Client: My target is the PWWP domain of the Drosophila melanogaster bromodomain-containing protein homolog, and my starting design is an 85-residue minibinder.

Target: PLQLVWAKCRGYPWYPALILDPKTPKGFVYNGVPLPAPPTDVLALRKNCLDEIVFLVLFFDVKRTWQWLPANKL

Starting design: QGDLKLMLQVMREHPPDSEKLRGTVRHVIRYVKEMSSSKVKLWIRKLRKILKEVEKAEGKGEANKKTVRRLQKKLEKVIEEVINN

Predicted starting complex, target first:
């Protein structure tokens, strides 16, 4: 967790992103940048993932999109 | 914006290939367009020039490591200007 990566969603280009711990608290600051806590609805989506190992990713797009991604998309 | 700072860090720690660089230039343009600075037009002009250079290198089969690193540095310089203004 807390690893800067290039990450890829289907149908989108590789984006700069951050792997976060699902338990990241409100008010957490990474390298001087305040980060949002993972929303409850995003956390709930984990149970819908069929991959054995998935990572919680925050994209540095305009909307700060959250996604669960397998390792081969990182 | 803090996101631009983290984008810089991603590029420095994991140097992009031409595809990632092209996509990142486009993302930075989108960020800059939403800003209310008198310098927005200048920054977009610089960014669009970088984008054209990446696309030209890709089209010629000349998007080698040296060329991509040079264009990455140009992008980083513009991002630093945006962050510091």
């Amino acid at each position: 967790p807390l690893q800067l990566v290039w990450a890829k969603c289907r149908g989108y280009p590789w984006y700069p992103a951050l792997i976060l711990d699902p338990k990241t608290p409100k008010g957490f600051v990474y390298n001087g940048v305040p980060l949002p806590a993972p929303p409850t609805d995003v956390l709930a989506l984990r149970k819908n993932c069929l991959d054995e190992i998935v990572f919680l990713v925050l994209f540095f797009d305009v909307k700060r999109t959250w996604q669960w991604l397998p390792a081969n998309k990182l | 914006q803090g996101d631009l700072k983290l984008m810089l860090q991603v590029m420095r720690e994991h140097p992009p290939d031409s595809e990632k660089l092209r996509g990142t230039v486009r993302h930075v343009i989108r960020y800059v367009k939403e800003m209310s600075s008198s310098k927005v037009k200048l920054w977009i002009r610089k960014l669009r020039k970088i984008l054209k250079e990446v696309e030209k290198a890709e089209g010629k089969g000349e998007a080698n490591k040296k060329t991509v690193r040079r264009l990455q540095k140009k992008l980083e310089k513009v991002i630093e200007e945006v962050i510091n203004n």

How does it sit?

Consultant: All structures and binding effects here are computed predictions, not measurements. On the binder's first helix, Leu6, Met7, Val10 and Met11 cover a hydrophobic target surface including Leu4, Trp6, Pro16 and Phe60, while Asp3 forms a salt bridge with target Arg64. The following loop meets target Leu4 and Trp6, and the second helix runs past target Trp14, Tyr15 and the loop from Phe60 to Val62.

Client: What about tyrosine in place of Gln9 and aspartate in place of Glu19?

Consultant: Predicted binding is about the same, so the start remains the working design. Tyr9 rests against target Asn31, giving up glutamine's hydrogen bond there and its contact with target Leu4. Either acid at 19 only grazes target Trp14.

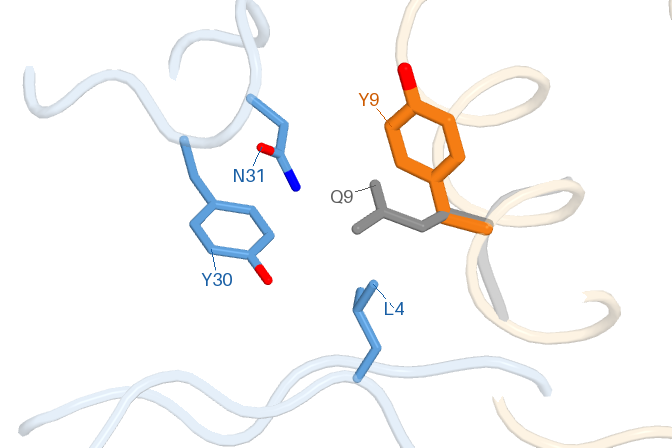
Tyrosine (orange) in place of Gln9 (gray), with target Leu4, Tyr30 and Asn31 in blue. The close-ups each come from a single predicted structure, whose polar contacts are dashed; the description keeps to bonds found in a majority of the models.

Client: Asparagine in place of Asp3, with methionine in place of Gln9?

Consultant: This ranks slightly better and becomes the working design. Asn3 trades the salt bridge for hydrogen bonds to target Arg64 and the Asp61 backbone, and touches Phe60. Met9 lies against target Leu4 and Asn31. Either change could be responsible.

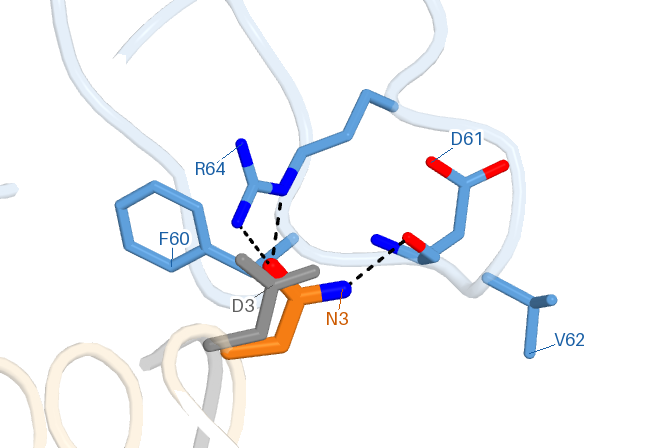
Asparagine in place of Asp3, with target Phe60, Asp61 and Arg64.

Client: Arginine in place of Thr24 and methionine in place of Arg30?

Consultant: Predicted binding is far weaker. Both original second-helix residues hardly reach the target, and the variant cannot be placed reliably, so contacts offer no explanation.

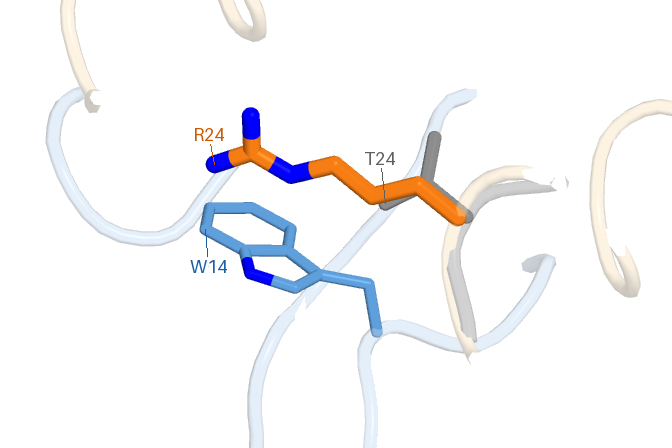
Arginine in place of Thr24, with target Trp14 and the old binder laid onto the new pose.

Client: Valine in place of Gly23 and glutamate in place of His27?

Consultant: Predicted binding is stronger, and both carry forward. Val23 reaches target Pro13 and Tyr15, where glycine has no lasting contact. Glu27 keeps histidine's contacts with target Tyr15 and Asp61, but hydrogen-bonds to the backbone of Val62 instead of Phe60. The added nonpolar contact may help, though the trial doesn't separate the changes.

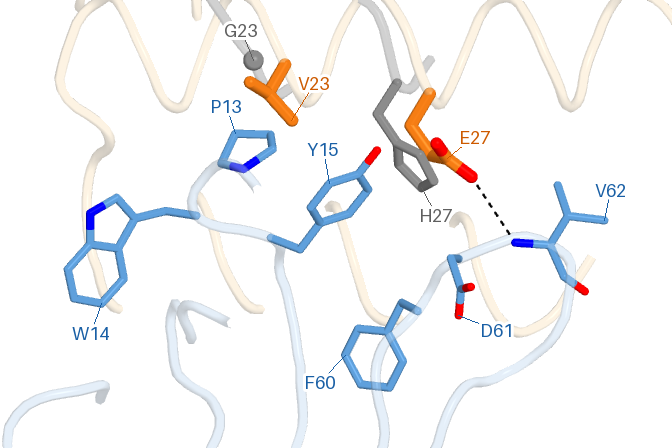
Valine in place of Gly23 and glutamate in place of His27, with target Pro13, Tyr15 and Val62.

Client: Phenylalanine in place of Glu19 and tyrosine in place of Glu27?

Consultant: That ranks far worse. Phe19 meets target Pro13 and Trp14, and Tyr27 adds hydrogen bonds to the target backbone. However, binder Val23 loses target Tyr15, and binder Met7 loses target Phe60. The rings may displace useful packing.

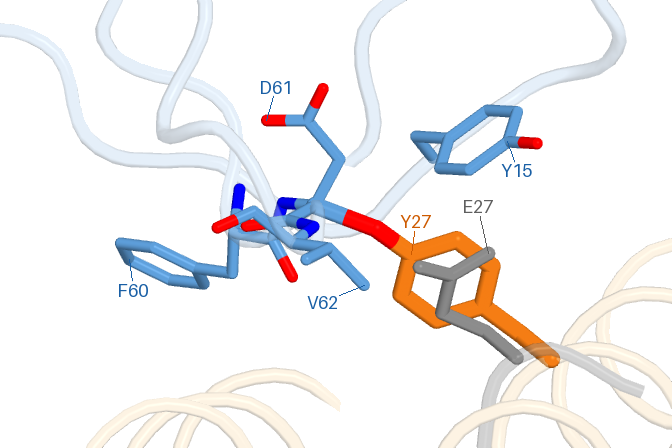
Tyrosine in place of Glu27, with target Tyr15, Phe60, Asp61 and Val62.

Client: Leucine in place of Lys20, alone?

Consultant: Predicted binding is much weaker. Both side chains lie against target Trp6 and Trp14, though binder Met7 loses target Pro16 and binder Glu27 loses target Asp61. Perhaps this second-helix site needs an unbranched stem or a polar tip.

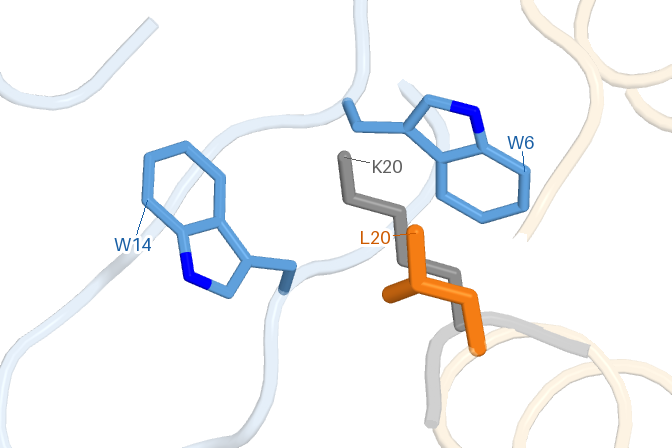
Leucine in place of Lys20, with target Trp6 and Trp14.

Client: Glycine in place of Val23 and serine in place of Val40?

Consultant: The pair ranks worse. Glycine gives up the packing against target Pro13 and Tyr15, a plausible cause. Position 40, on the third helix, makes no stable target contact either way, but could affect the binder's fold.

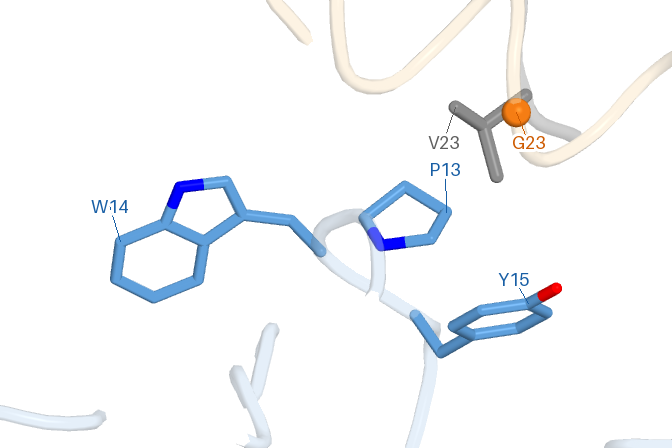
Glycine in place of Val23, with target Pro13, Trp14 and Tyr15.

Client: Tryptophan in place of Leu6 and leucine in place of Glu13?

Consultant: This trial ranks far worse. Leu6 fits among target Tyr30, Val33 and Phe60; tryptophan also reaches Leu4, Leu18 and Leu35, and may be too bulky. Binder position 13 only brushes target Leu4 in both versions.

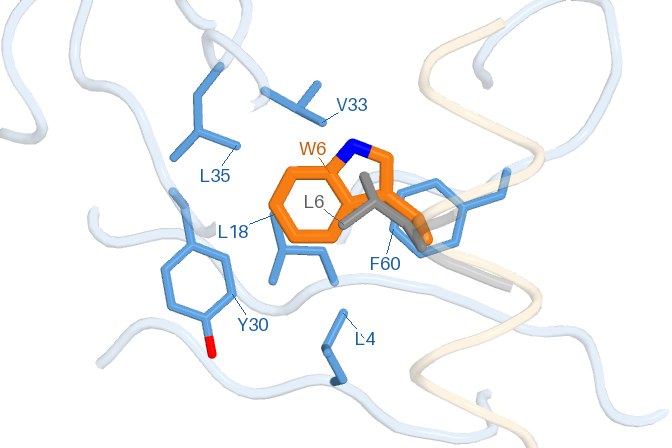
Tryptophan in place of Leu6, with target Leu18, Tyr30, Val33 and Phe60.

Client: And alanine in place of Lys20?

Consultant: Predicted binding is far weaker. Alanine keeps target Trp6 but loses Trp14, suggesting that this position needs enough length to span both rings.

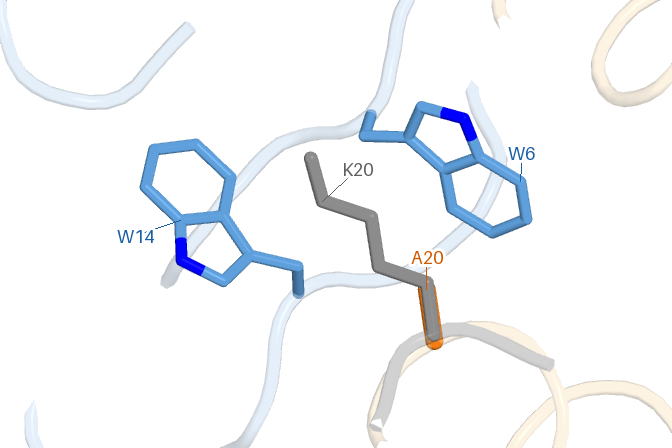
Alanine in place of Lys20, with target Trp6 and Trp14.

Client: Glutamine in place of both Lys20 and Tyr31?

Consultant: That ranks better, giving a new working design. Gln20 spans both target tryptophans with a neutral, polar tip. Gln31 retains tyrosine's contact with target Val62 and its hydrogen bond to the Phe60 backbone, but leaves Asp61. Binder Arg30 gains a hydrogen bond to target Tyr15. Neither change can take sole credit.

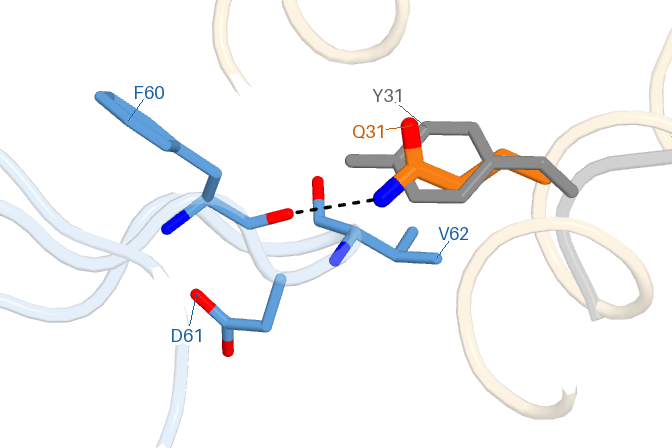
Glutamine in place of Tyr31, with target Phe60, Asp61 and Val62.

Client: Aspartate in place of Asn3 and isoleucine in place of Met7?

Consultant: The ranking is essentially unchanged, so the working design stays. Asp3 regains the salt bridge with target Arg64 but loses hydrogen bonds to the target backbone, possibly an even trade. Ile7 covers target Pro16 and Phe60 as methionine does.

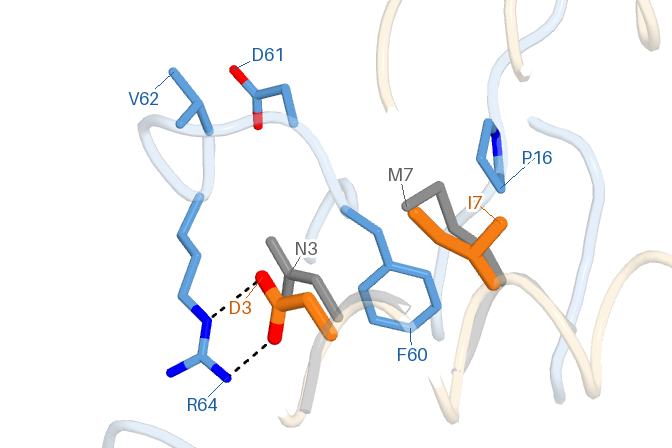
Aspartate in place of Asn3 and isoleucine in place of Met7, with target Pro16, Phe60 and Arg64.

Client: Phenylalanine in place of Val10 and isoleucine in place of Glu19?

Consultant: Predicted binding is far weaker, with no trustworthy arrangement of the complex. Val10 nestles among target Leu4, Trp6, Pro16 and Phe60, whereas binder Glu19 is peripheral. Crowding at 10 is plausible but unproven.

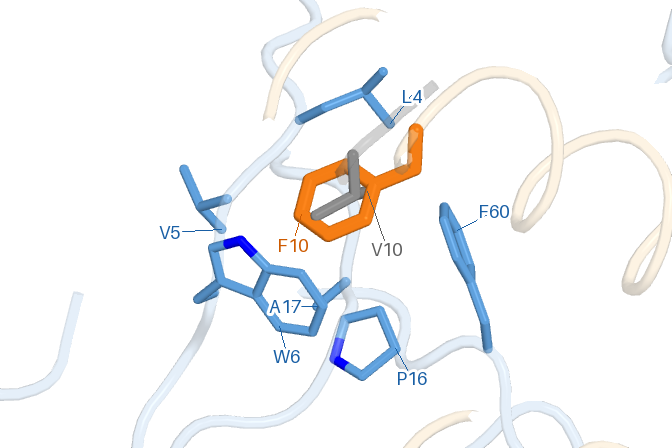
Phenylalanine in place of Val10, with target Leu4, Trp6, Pro16 and Phe60.

Client: What about tryptophan in place of Leu6 by itself?

Consultant: It ranks far worse, so this change alone suffices for a large loss. The ring again touches more of the target, but binder Met7 loses target Phe60, and binder Asn3 and Lys5 lose hydrogen bonds to the target backbone. Its bulk probably unsettles the first helix.

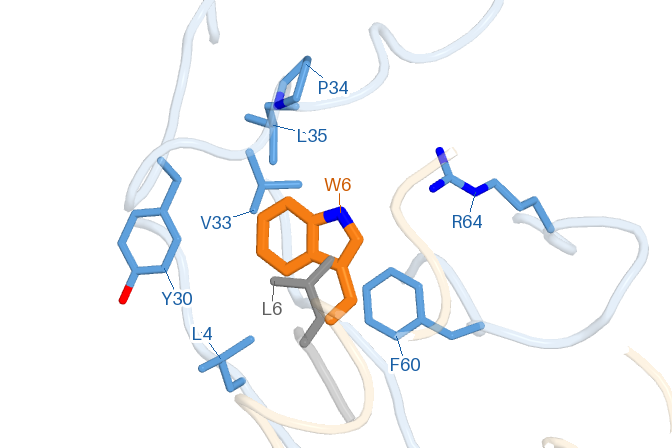
Tryptophan in place of Leu6, with target Tyr30, Val33, Leu35 and Phe60.

Client: Glutamate in place of Gln20?

Consultant: Predicted binding is slightly stronger, and Glu20 is kept. It has nearly glutamine's shape and touches the same target residues, Trp6 and Trp14. The contacts don't explain the small gain.

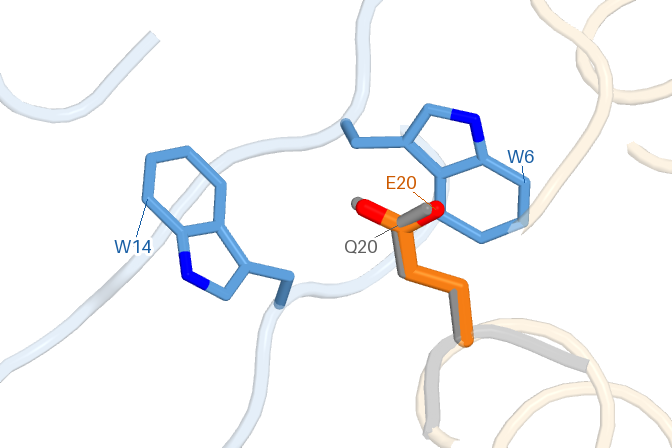
Glutamate in place of Gln20, with target Trp6 and Trp14.

Client: Tyrosine in place of Asn3 and valine in place of Gln31?

Consultant: Together they rank worse. Tyr3 still touches target Phe60 and Arg64, but lacks asparagine's hydrogen bonds. Val31 loses the bond to the target Phe60 backbone and scarcely reaches Val62. Either polar loss could matter.

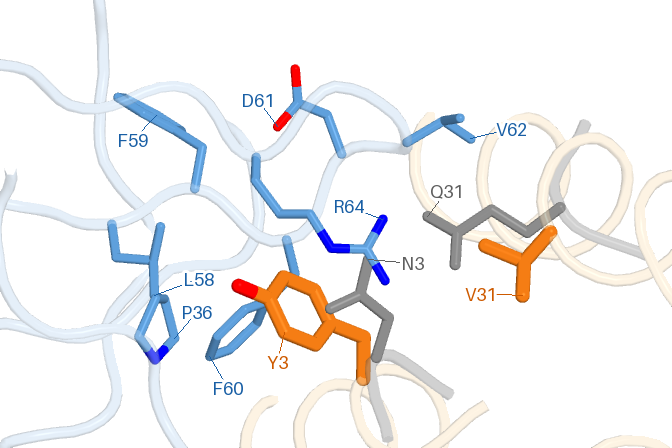
Tyrosine in place of Asn3 and valine in place of Gln31, with target Phe60, Val62 and Arg64.

Client: Asparagine in place of Gln31?

Consultant: Predicted binding holds about level, and Gln31 stays. The shorter amide only skims target Phe60 and Val62 and loses the backbone hydrogen bond, which suggests that bond contributes little.

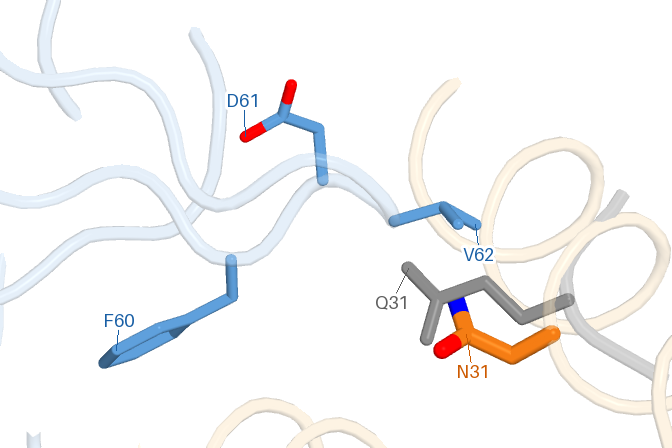
Asparagine in place of Gln31, with target Phe60, Asp61 and Val62.

Client: Leucine in place of Glu34?

Consultant: This ranks slightly better and joins the working design. Glutamate has no consistent partner on the target, whereas leucine meets target Val62, probably extending the second helix's hydrophobic contact.

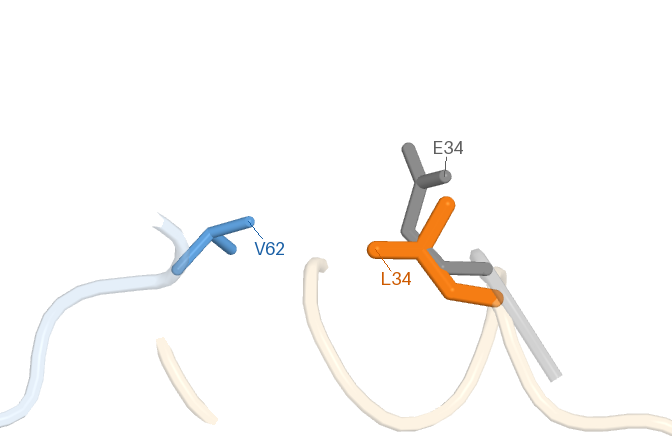
Leucine in place of Glu34, with target Val62.

Client: Glutamine in place of Asn3 and methionine in place of His14?

Consultant: Predicted binding is weaker. Gln3 bonds to the backbone of target Phe60 and Asp61 but loses Arg64. In the binder's loop, Met14 lies against target Leu4, Val5 and Trp6, without histidine's hydrogen bond to the Leu4 backbone. Either loss might account for it.

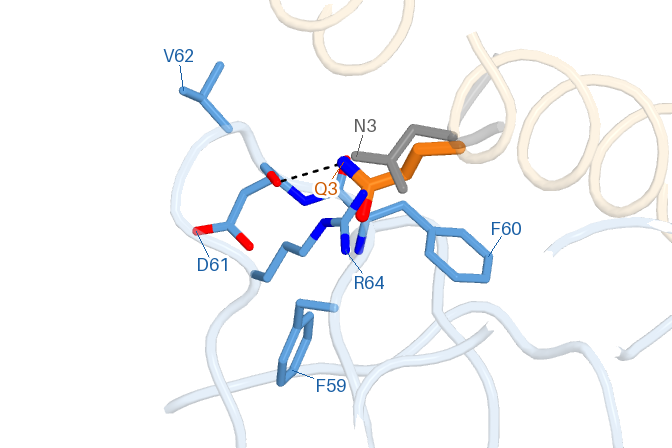
Glutamine in place of Asn3, with target Phe60, Asp61 and Arg64.

Client: Which design is best overall?

Consultant: The working design carrying Asn3, Met9, Glu20, Val23, Glu27, Gln31 and Leu34. It ranks far better than the start, and its interface is confidently predicted.

Final design: QGNLKLMLMVMREHPPDSEELRVTVREVIRQVKLMSSSKVKLWIRKLRKILKEVEKAEGKGEANKKTVRRLQKKLEKVIEEVINN

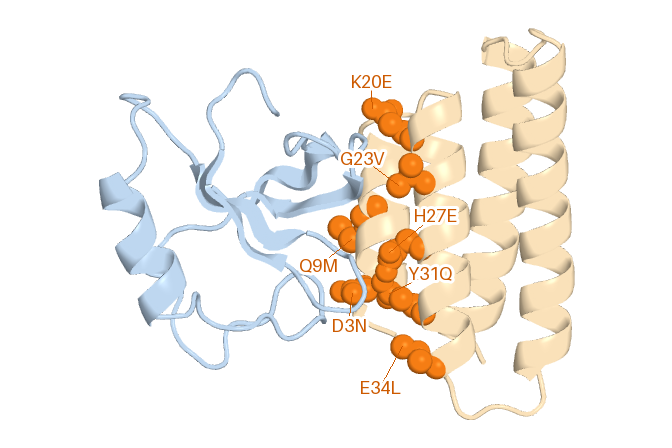
The final complex, target pale blue and binder pale orange, with side chains that differ from the start as orange spheres.

Client: So what does this target want from a binder?

Consultant: The predictions favor moderately sized hydrophobic side chains at binder positions 6, 7 and 10, against the target surface around Phe60. They favor a long, polar-tipped residue at 20 across target Trp6 and Trp14, and, slightly, leucine at 34 beside target Val62.

Less certainly, since the evidence comes from paired changes, they favor valine at 23 against target Pro13 and Tyr15, a short polar partner for target Arg64 at 3, histidine at 14, glutamate at 27 and an amide at 31.

They argue against tryptophan at 6 and leucine or alanine at 20, and suggest caution with large rings at 10 and 27 or with changing 24 and 30 together. Touching more of the target does not by itself make predicted binding stronger.